User: The target is an archease domain-containing protein from a Deltaproteobacteria bacterium.

Target sequence: MTEKTPDFEIVNHTADLGMLVRGKDLQDLFVSAATALAGLLARRNSNKPPTQVPISLEGEDLTDTFVRWLGEILYLFNGEGLLFTGVSKFTLSPPRYVEAIVLAAPYDPEKDEIVHEIKAVTYHQASVSQVSDGWEARVIFDL

Starting nanobody, numbered sequentially along the chain: QVQLQESGGGLVQPGGSLRLSCAASGTILSEHFTGWYRQAPGKERELVASIFRSGRTAYAESVEGRFTISRDNVKNTLYLQMNSLKPEDTAMYYCRDVNSDSWGQGTQVTVSS

In silico complex, binder last:
Amino acid sequence: MTEKTPDFEIVNHTADLGMLVRGKDLQDLFVSAATALAGLLARRNSNKPPTQVPISLEGEDLTDTFVRWLGEILYLFNGEGLLFTGVSKFTLSPPRYVEAIVLAAPYDPEKDEIVHEIKAVTYHQASVSQVSDGWEARVIFDL
Amino acid sequence: QVQLQESGGGLVQPGGSLRLSCAASGTILSEHFTGWYRQAPGKERELVASIFRSGRTAYAESVEGRFTISRDNVKNTLYLQMNSLKPEDTAMYYCRDVNSDSWGQGTQVTVSS
């Protein structure tokens, strides 16, 4: 095995874009979800090196924390022009606190391709649930 | 052409203060993710402080509470106020504009008795 791919699927809706993500534990779930969101935002073809971005956040519960985590990843792209590529540190103090050092690369408009123009991560039907072989999360994006 | 010019480094005693400046041309710092990095001899270059386009700031754990990053949008200049300096802060300090993939040439900070 040479590369890990996040376990997710697209859930089509009228004006919305949704995804279902799986992870073996909560850290894997959060990182896989961020990786999947990055792929929904842009196809990265450039070789620009990633930079470190410290992120700290607290939600009201696990689902809120998950939505806020993806909201930070989306903001990095929409607001700062930085596409998530991974983490060098990730700590989740369940159910509420994330402290991470995100790796993110500058978007290159000459080489990179926008996939979806996502405006927001929504709470609509958002969920994080433990399942028999790990964790599962659902989220819907506003286009 | 993007040019980043650091200044303000020097020799200072432990507990002292310095203010670093980074004047930019060919880029608009307020439109980008920017920050200060440092490299001590024999070590990898490390993040010191970042300022987001929004004005939000983030700091390396080793400098939080002692260093303050700021940006003057009129002067197109990035600052690092360094207080309570320690010998381990000795390094070459670099300004970076991440979105333009640009670095300055650095300014030396030496903290020694």

Expert: All structures and binding outcomes here come from computed models of the complex, not from measurements.

User: The first trial is F52Y/R56T/N99F. In the binder's CDR2, Phe52 rests against target Val53 and Glu80, and Arg56 forms a salt bridge with target Glu72. In CDR3, Asn99 hydrogen-bonds to that Glu80's backbone. Is the variant a predicted upgrade or downgrade?

Expert: A large predicted downgrade, with no reliable placement on the target. Threonine cannot keep the salt bridge and phenylalanine has no hydrogen-bonding side chain, but no single change can be blamed. The starting design remains the template for further changes.

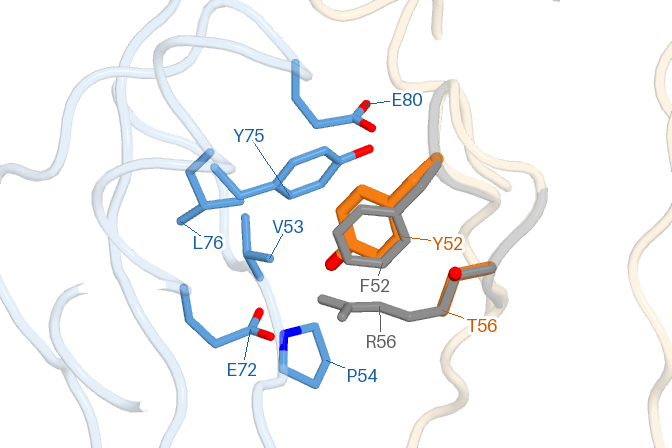
F52Y and R56T overlaid on the earlier pose near target Val53, Glu72 and Glu80, with old side chains gray, new ones orange and target residues blue. Here and below, any dashes link polar atoms that lie close in one sampled model; the text follows the consensus of the predictions, so the two can differ.

User: Next is F33L/F52L/V98P. Binder Phe33, in CDR1, touches target Val53 and Leu82, Phe52 touches target Val53 and Glu80, and Val98, in CDR3, meets target Thr51. Is this an upgrade?

Expert: No, a steep predicted downgrade, and the binder's position becomes uncertain. Leucines may cover the target's hydrophobic strand residues less well than rings do, and proline may distort CDR3, but these effects cannot be separated.

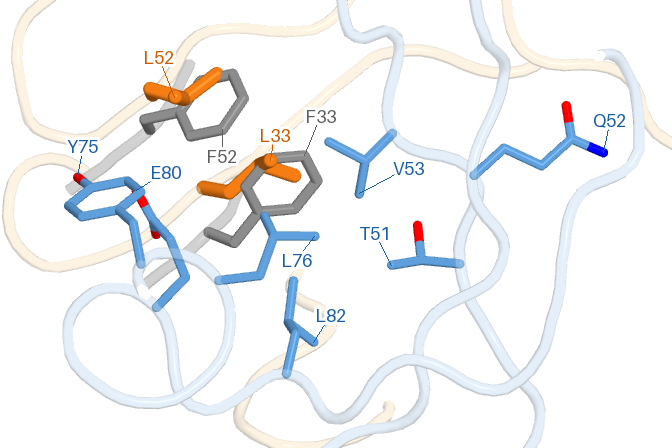
F33L and F52L near target Val53, Glu80 and Leu82.

User: Estimate whether F52R, replacing the ring against target Val53 and Glu80, improves, impairs or maintains binding.

Expert: It likely impairs it. Arg52 still touches Glu80 but leaves Val53. Elsewhere, binder Arg96 moves its hydrogen bond from target Thr51 to the backbone of target Pro49, while binder Phe33 meets Thr51 and binder Asp101 meets Pro49. Hydrophobic cover seems to matter more here than a charge opposite to the glutamate's.

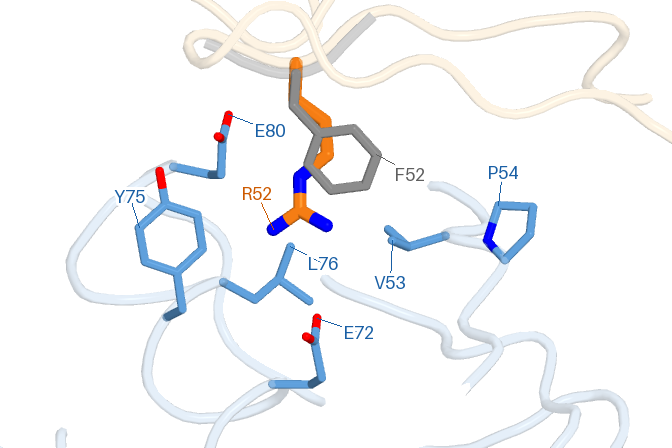
F52R near target Val53, Leu76 and Glu80.

User: Binder Arg53, in CDR2, lies against target Glu80 and hydrogen-bonds to it through its own backbone. Does R53H leave binding better or worse than the template's?

Expert: Much worse, by prediction. His53 keeps the backbone bond and adds a hydrogen bond to the backbone of target Gly79, but no longer lies along Glu80. A shorter, mostly neutral side chain may suit this acidic helix end poorly.

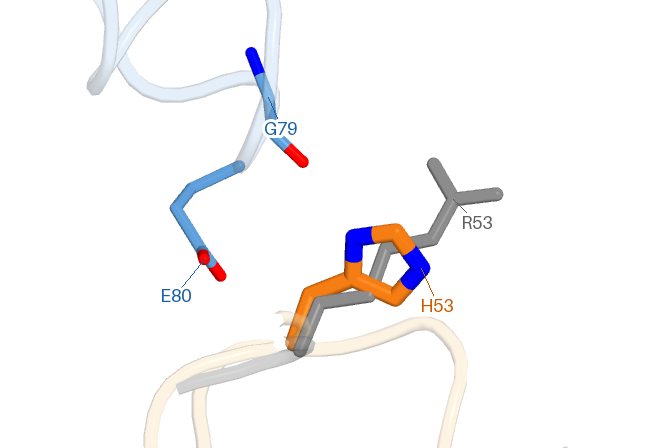
R53H beside target Gly79 and Glu80.

User: Would F33Y, on the ring touching target Val53 and Leu82, disrupt binding?

Expert: No, it is predicted to enhance binding. Tyr33 keeps both contacts, reaches target Thr51 and hydrogen-bonds to the backbone of target Gln52. The hydroxyl probably gives the strand a polar partner without sacrificing the ring. F33Y joins the template.

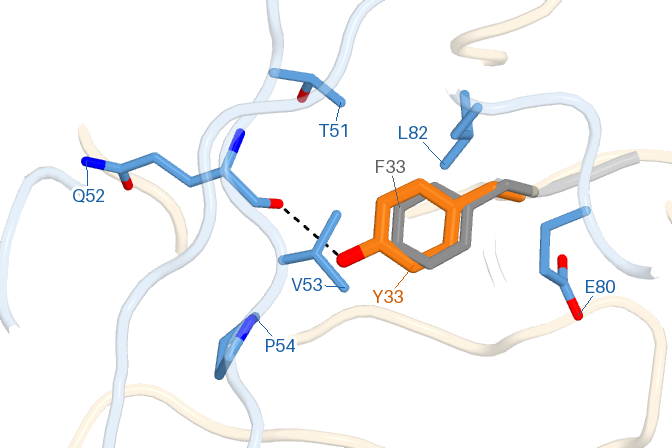
F33Y near target Thr51, Gln52, Val53 and Leu82.

User: F52W changes the binder ring that meets target Val53 and Glu80. Upgrade or downgrade?

Expert: A predicted upgrade. Trp52 keeps those neighbors and extends to target Ile55, Tyr75 and Leu76, while the backbone of binder Ser54 gains a hydrogen bond to Glu80. The larger ring appears to fill the hydrophobic space between the target's strand and helix. F52W is carried forward.

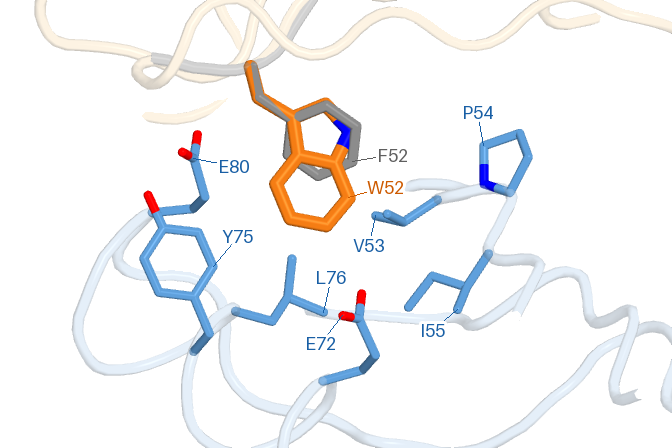
F52W among target Val53, Ile55, Tyr75, Leu76 and Glu80.

User: Now Y33G/W52Y/T57L. Binder Tyr33 lies along target Thr51 to Val53 and Leu82, Trp52 sits between the target's strand and helix, and Thr57, in CDR2, has no lasting target contact. Is this an upgrade?

Expert: No, a large predicted downgrade, without a dependable docked arrangement. Removing one ring and shrinking another plausibly strips the interface of hydrophobic surface, though each change's share is unknown.

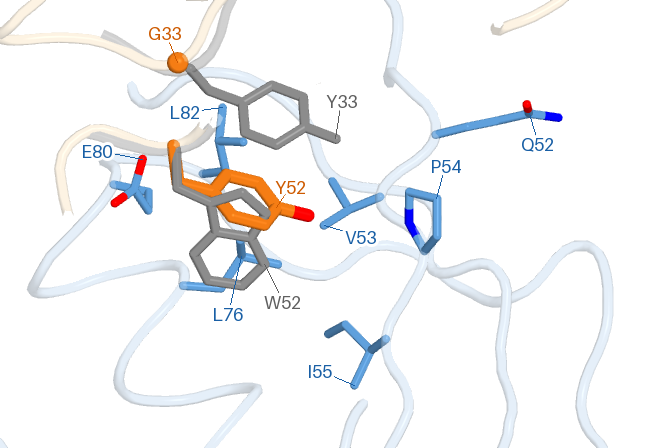
W52Y and Y33G overlaid on the earlier pose near target Val53, Leu76 and Leu82.

User: Binder Val98 touches target Thr51. Does V98E improve, impair or maintain binding?

Expert: It likely impairs it severely, and the model no longer settles on a binding position. Glutamate would bring a charge near target Leu82 and Pro106, nonpolar residues that cannot compensate for it.

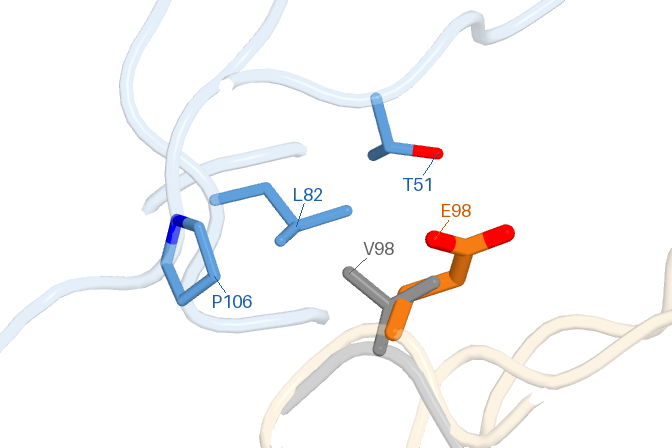
V98E near target Thr51, Leu82 and Pro106.

User: Binder Ala58, in CDR2, rests on target Pro54. Is binding better or worse with A58Y?

Expert: Neither; predicted binding is about equal. Tyr58 also rests on Pro54. Binder Val98 gains contact with target Leu82, while binder Tyr33 loses its hydrogen bond to target Gln52. There seems to be room for a ring but little net gain, and the template stays as it is.

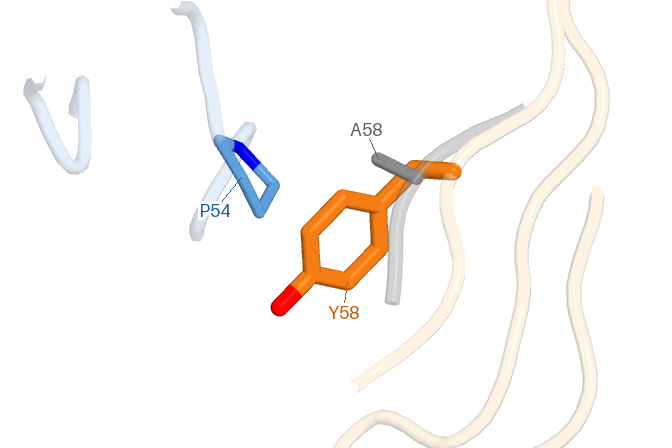
A58Y beside target Pro54.

User: Binder Arg53 bonds to target Glu80 through its backbone. Would R53K disrupt binding?

Expert: No, binding looks undisturbed in the model. Lys53 keeps that bond and, unlike histidine, stays long and positively charged, which may be why it is tolerated. The template keeps arginine.

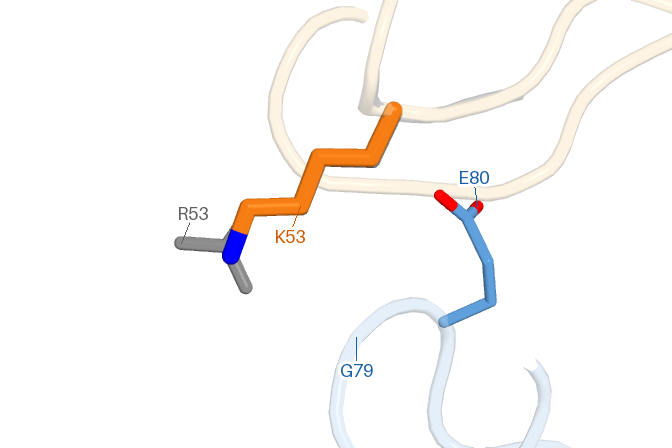
R53K beside target Gly79 and Glu80.

User: N99Y replaces the binder asparagine that hydrogen-bonds to the backbone of target Glu80. Which way does it go, upgrade or downgrade?

Expert: A large predicted downgrade. Tyr99 bonds to the backbones of target Glu80 and Gly81 and touches target Pro106, while binder Ser54 loses its bond to Glu80. The contacts do not readily explain so large a drop, though the bulky ring may shift the binder's seating.

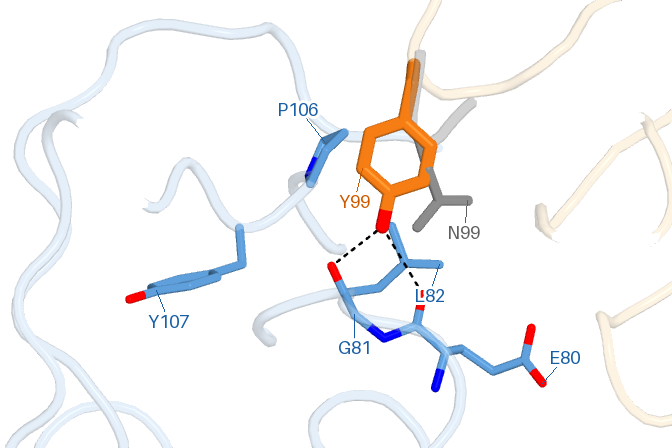
N99Y near target Glu80, Gly81 and Pro106.

User: Next is R53K/T57L/A58Y. Binder Arg53 has its backbone bond to target Glu80, Thr57 has no lasting target partner, and Ala58 touches target Pro54. Is the combination an upgrade?

Expert: Yes, a predicted upgrade, and it becomes the template. Lys53 and Tyr58 keep those contacts, and Leu57 finds no lasting partner either. Binder Val98 gains target Leu82, while binder Tyr33 and framework Tyr37 lose their hydrogen bonds to target Gln52 and Thr51, respectively. The contacts leave the gain unexplained. R53K and A58Y are each neutral alone, but T57L is never tried alone, so the credit belongs to the combination.

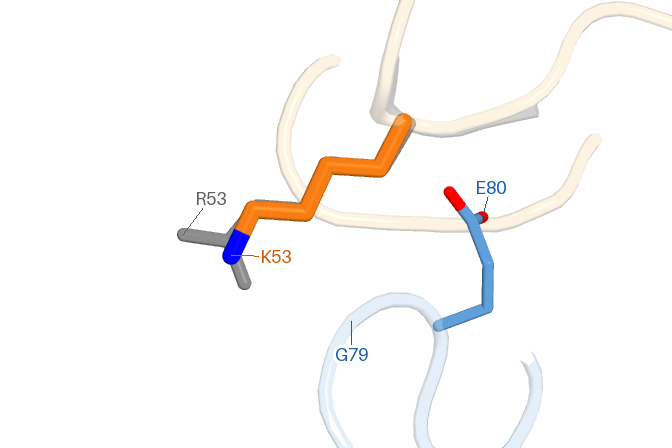
R53K beside target Gly79 and Glu80.

User: Estimate what K53L does to binding, given that binder Lys53 bonds to target Glu80 through its backbone.

Expert: It likely impairs it greatly, leaving no trustworthy pose. Leucine could supply the same backbone bond, so the side chain seems to matter. Together with the histidine result, this suggests a preference for length and positive charge near Glu80, although no salt bridge is modelled there.

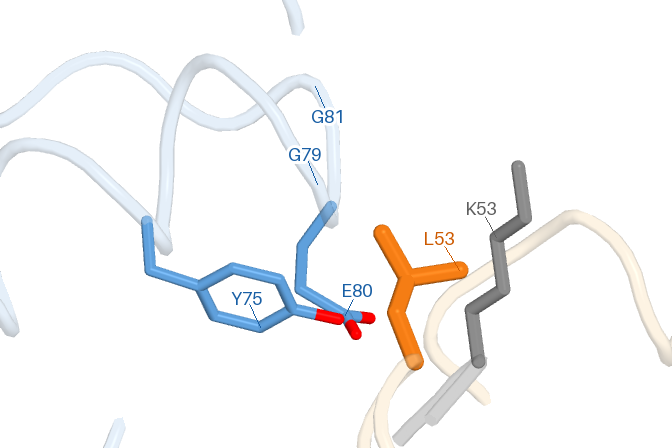
K53L overlaid on the earlier pose near target Tyr75, Gly79 and Glu80.

User: Binder Trp52 touches target Val53, Ile55, Tyr75, Leu76 and Glu80. Does W52Y leave binding better or worse?

Expert: Far worse in the prediction. Tyr52 keeps Val53 and Glu80 and hydrogen-bonds to the backbone of target Pro54, but loses Ile55, Tyr75 and Leu76. The new bond apparently cannot make up for tryptophan's broad hydrophobic fit.

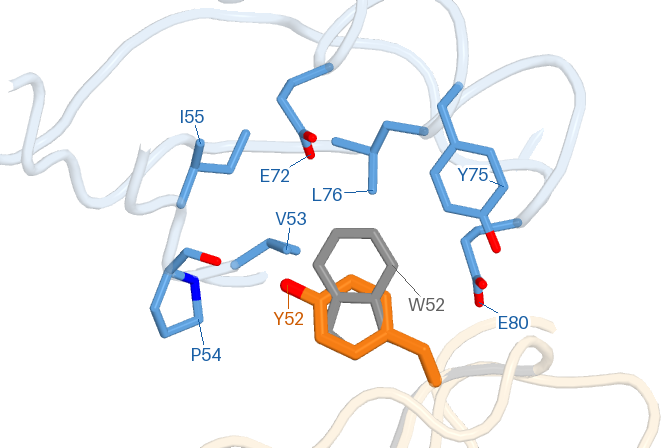
W52Y among target Val53, Pro54, Ile55, Tyr75 and Leu76.

User: Binder Tyr33 now sits against target Val53 and Leu82. Would Y33R disrupt binding?

Expert: Yes, predicted binding is badly disrupted, and the binder has no well-defined placement. A flexible, charged side chain is probably a poor substitute for a flat ring on these nonpolar residues.

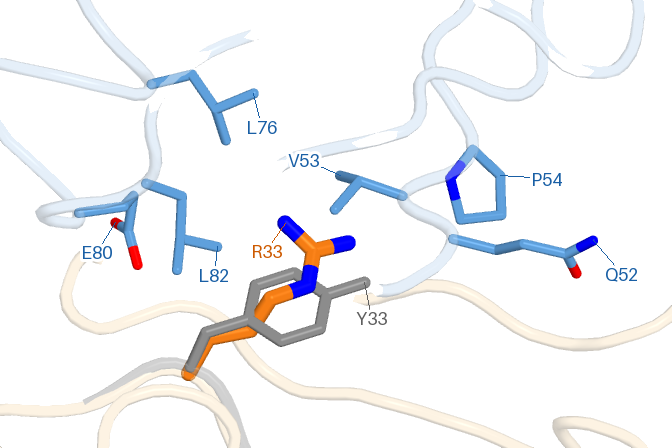
Y33R overlaid on the earlier pose near target Val53 and Leu82.

User: Which design is best overall?

Expert: The one carrying F33Y/F52W/R53K/T57L/A58Y, which has a confidently modelled interface and is predicted to bind far better than the start.

Its sequence: QVQLQESGGGLVQPGGSLRLSCAASGTILSEHYTGWYRQAPGKERELVASIWKSGRLYYAESVEGRFTISRDNVKNTLYLQMNSLKPEDTAMYYCRDVNSDSWGQGTQVTVSS

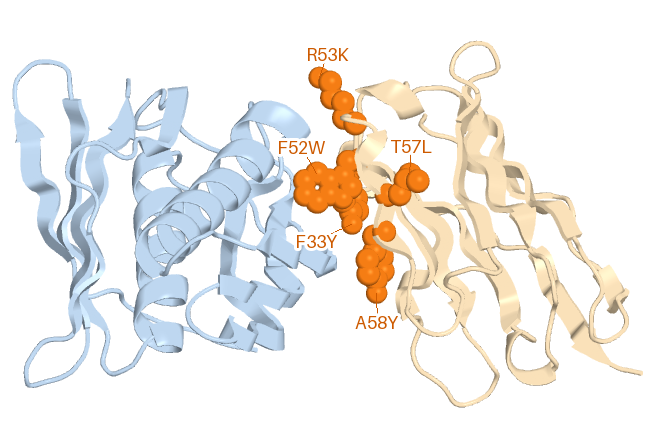
The whole final complex, with the target pale blue, the binder pale orange and side chains that differ from the start as orange spheres.

User: What does this target want from a binder?

Expert: The predictions favor aromatic cover for its hydrophobic patch: tryptophan at binder position 52, spanning target Val53, Ile55, Tyr75 and Leu76, and tyrosine at binder position 33, over target Val53 and Leu82. Near target Glu80 they favor lysine or arginine at binder position 53 and asparagine at 99, and beside target Thr51 and Leu82, the small nonpolar Val98.

The best model also has binder Ser54 bonding to target Glu80, binder Arg56 paired with target Glu72, binder Arg96 bonding to target Thr51, and binder Leu47 and Tyr58 against target Pro54. Of these positions, only 58 is varied alone, and it accepts alanine or tyrosine.

The predictions disfavor these binder changes: arginine at 33 or 52, a smaller ring at 52, histidine or leucine at 53, glutamate at 98 and tyrosine at 99. An extra hydrogen bond does not appear to compensate for a side chain that fits poorly.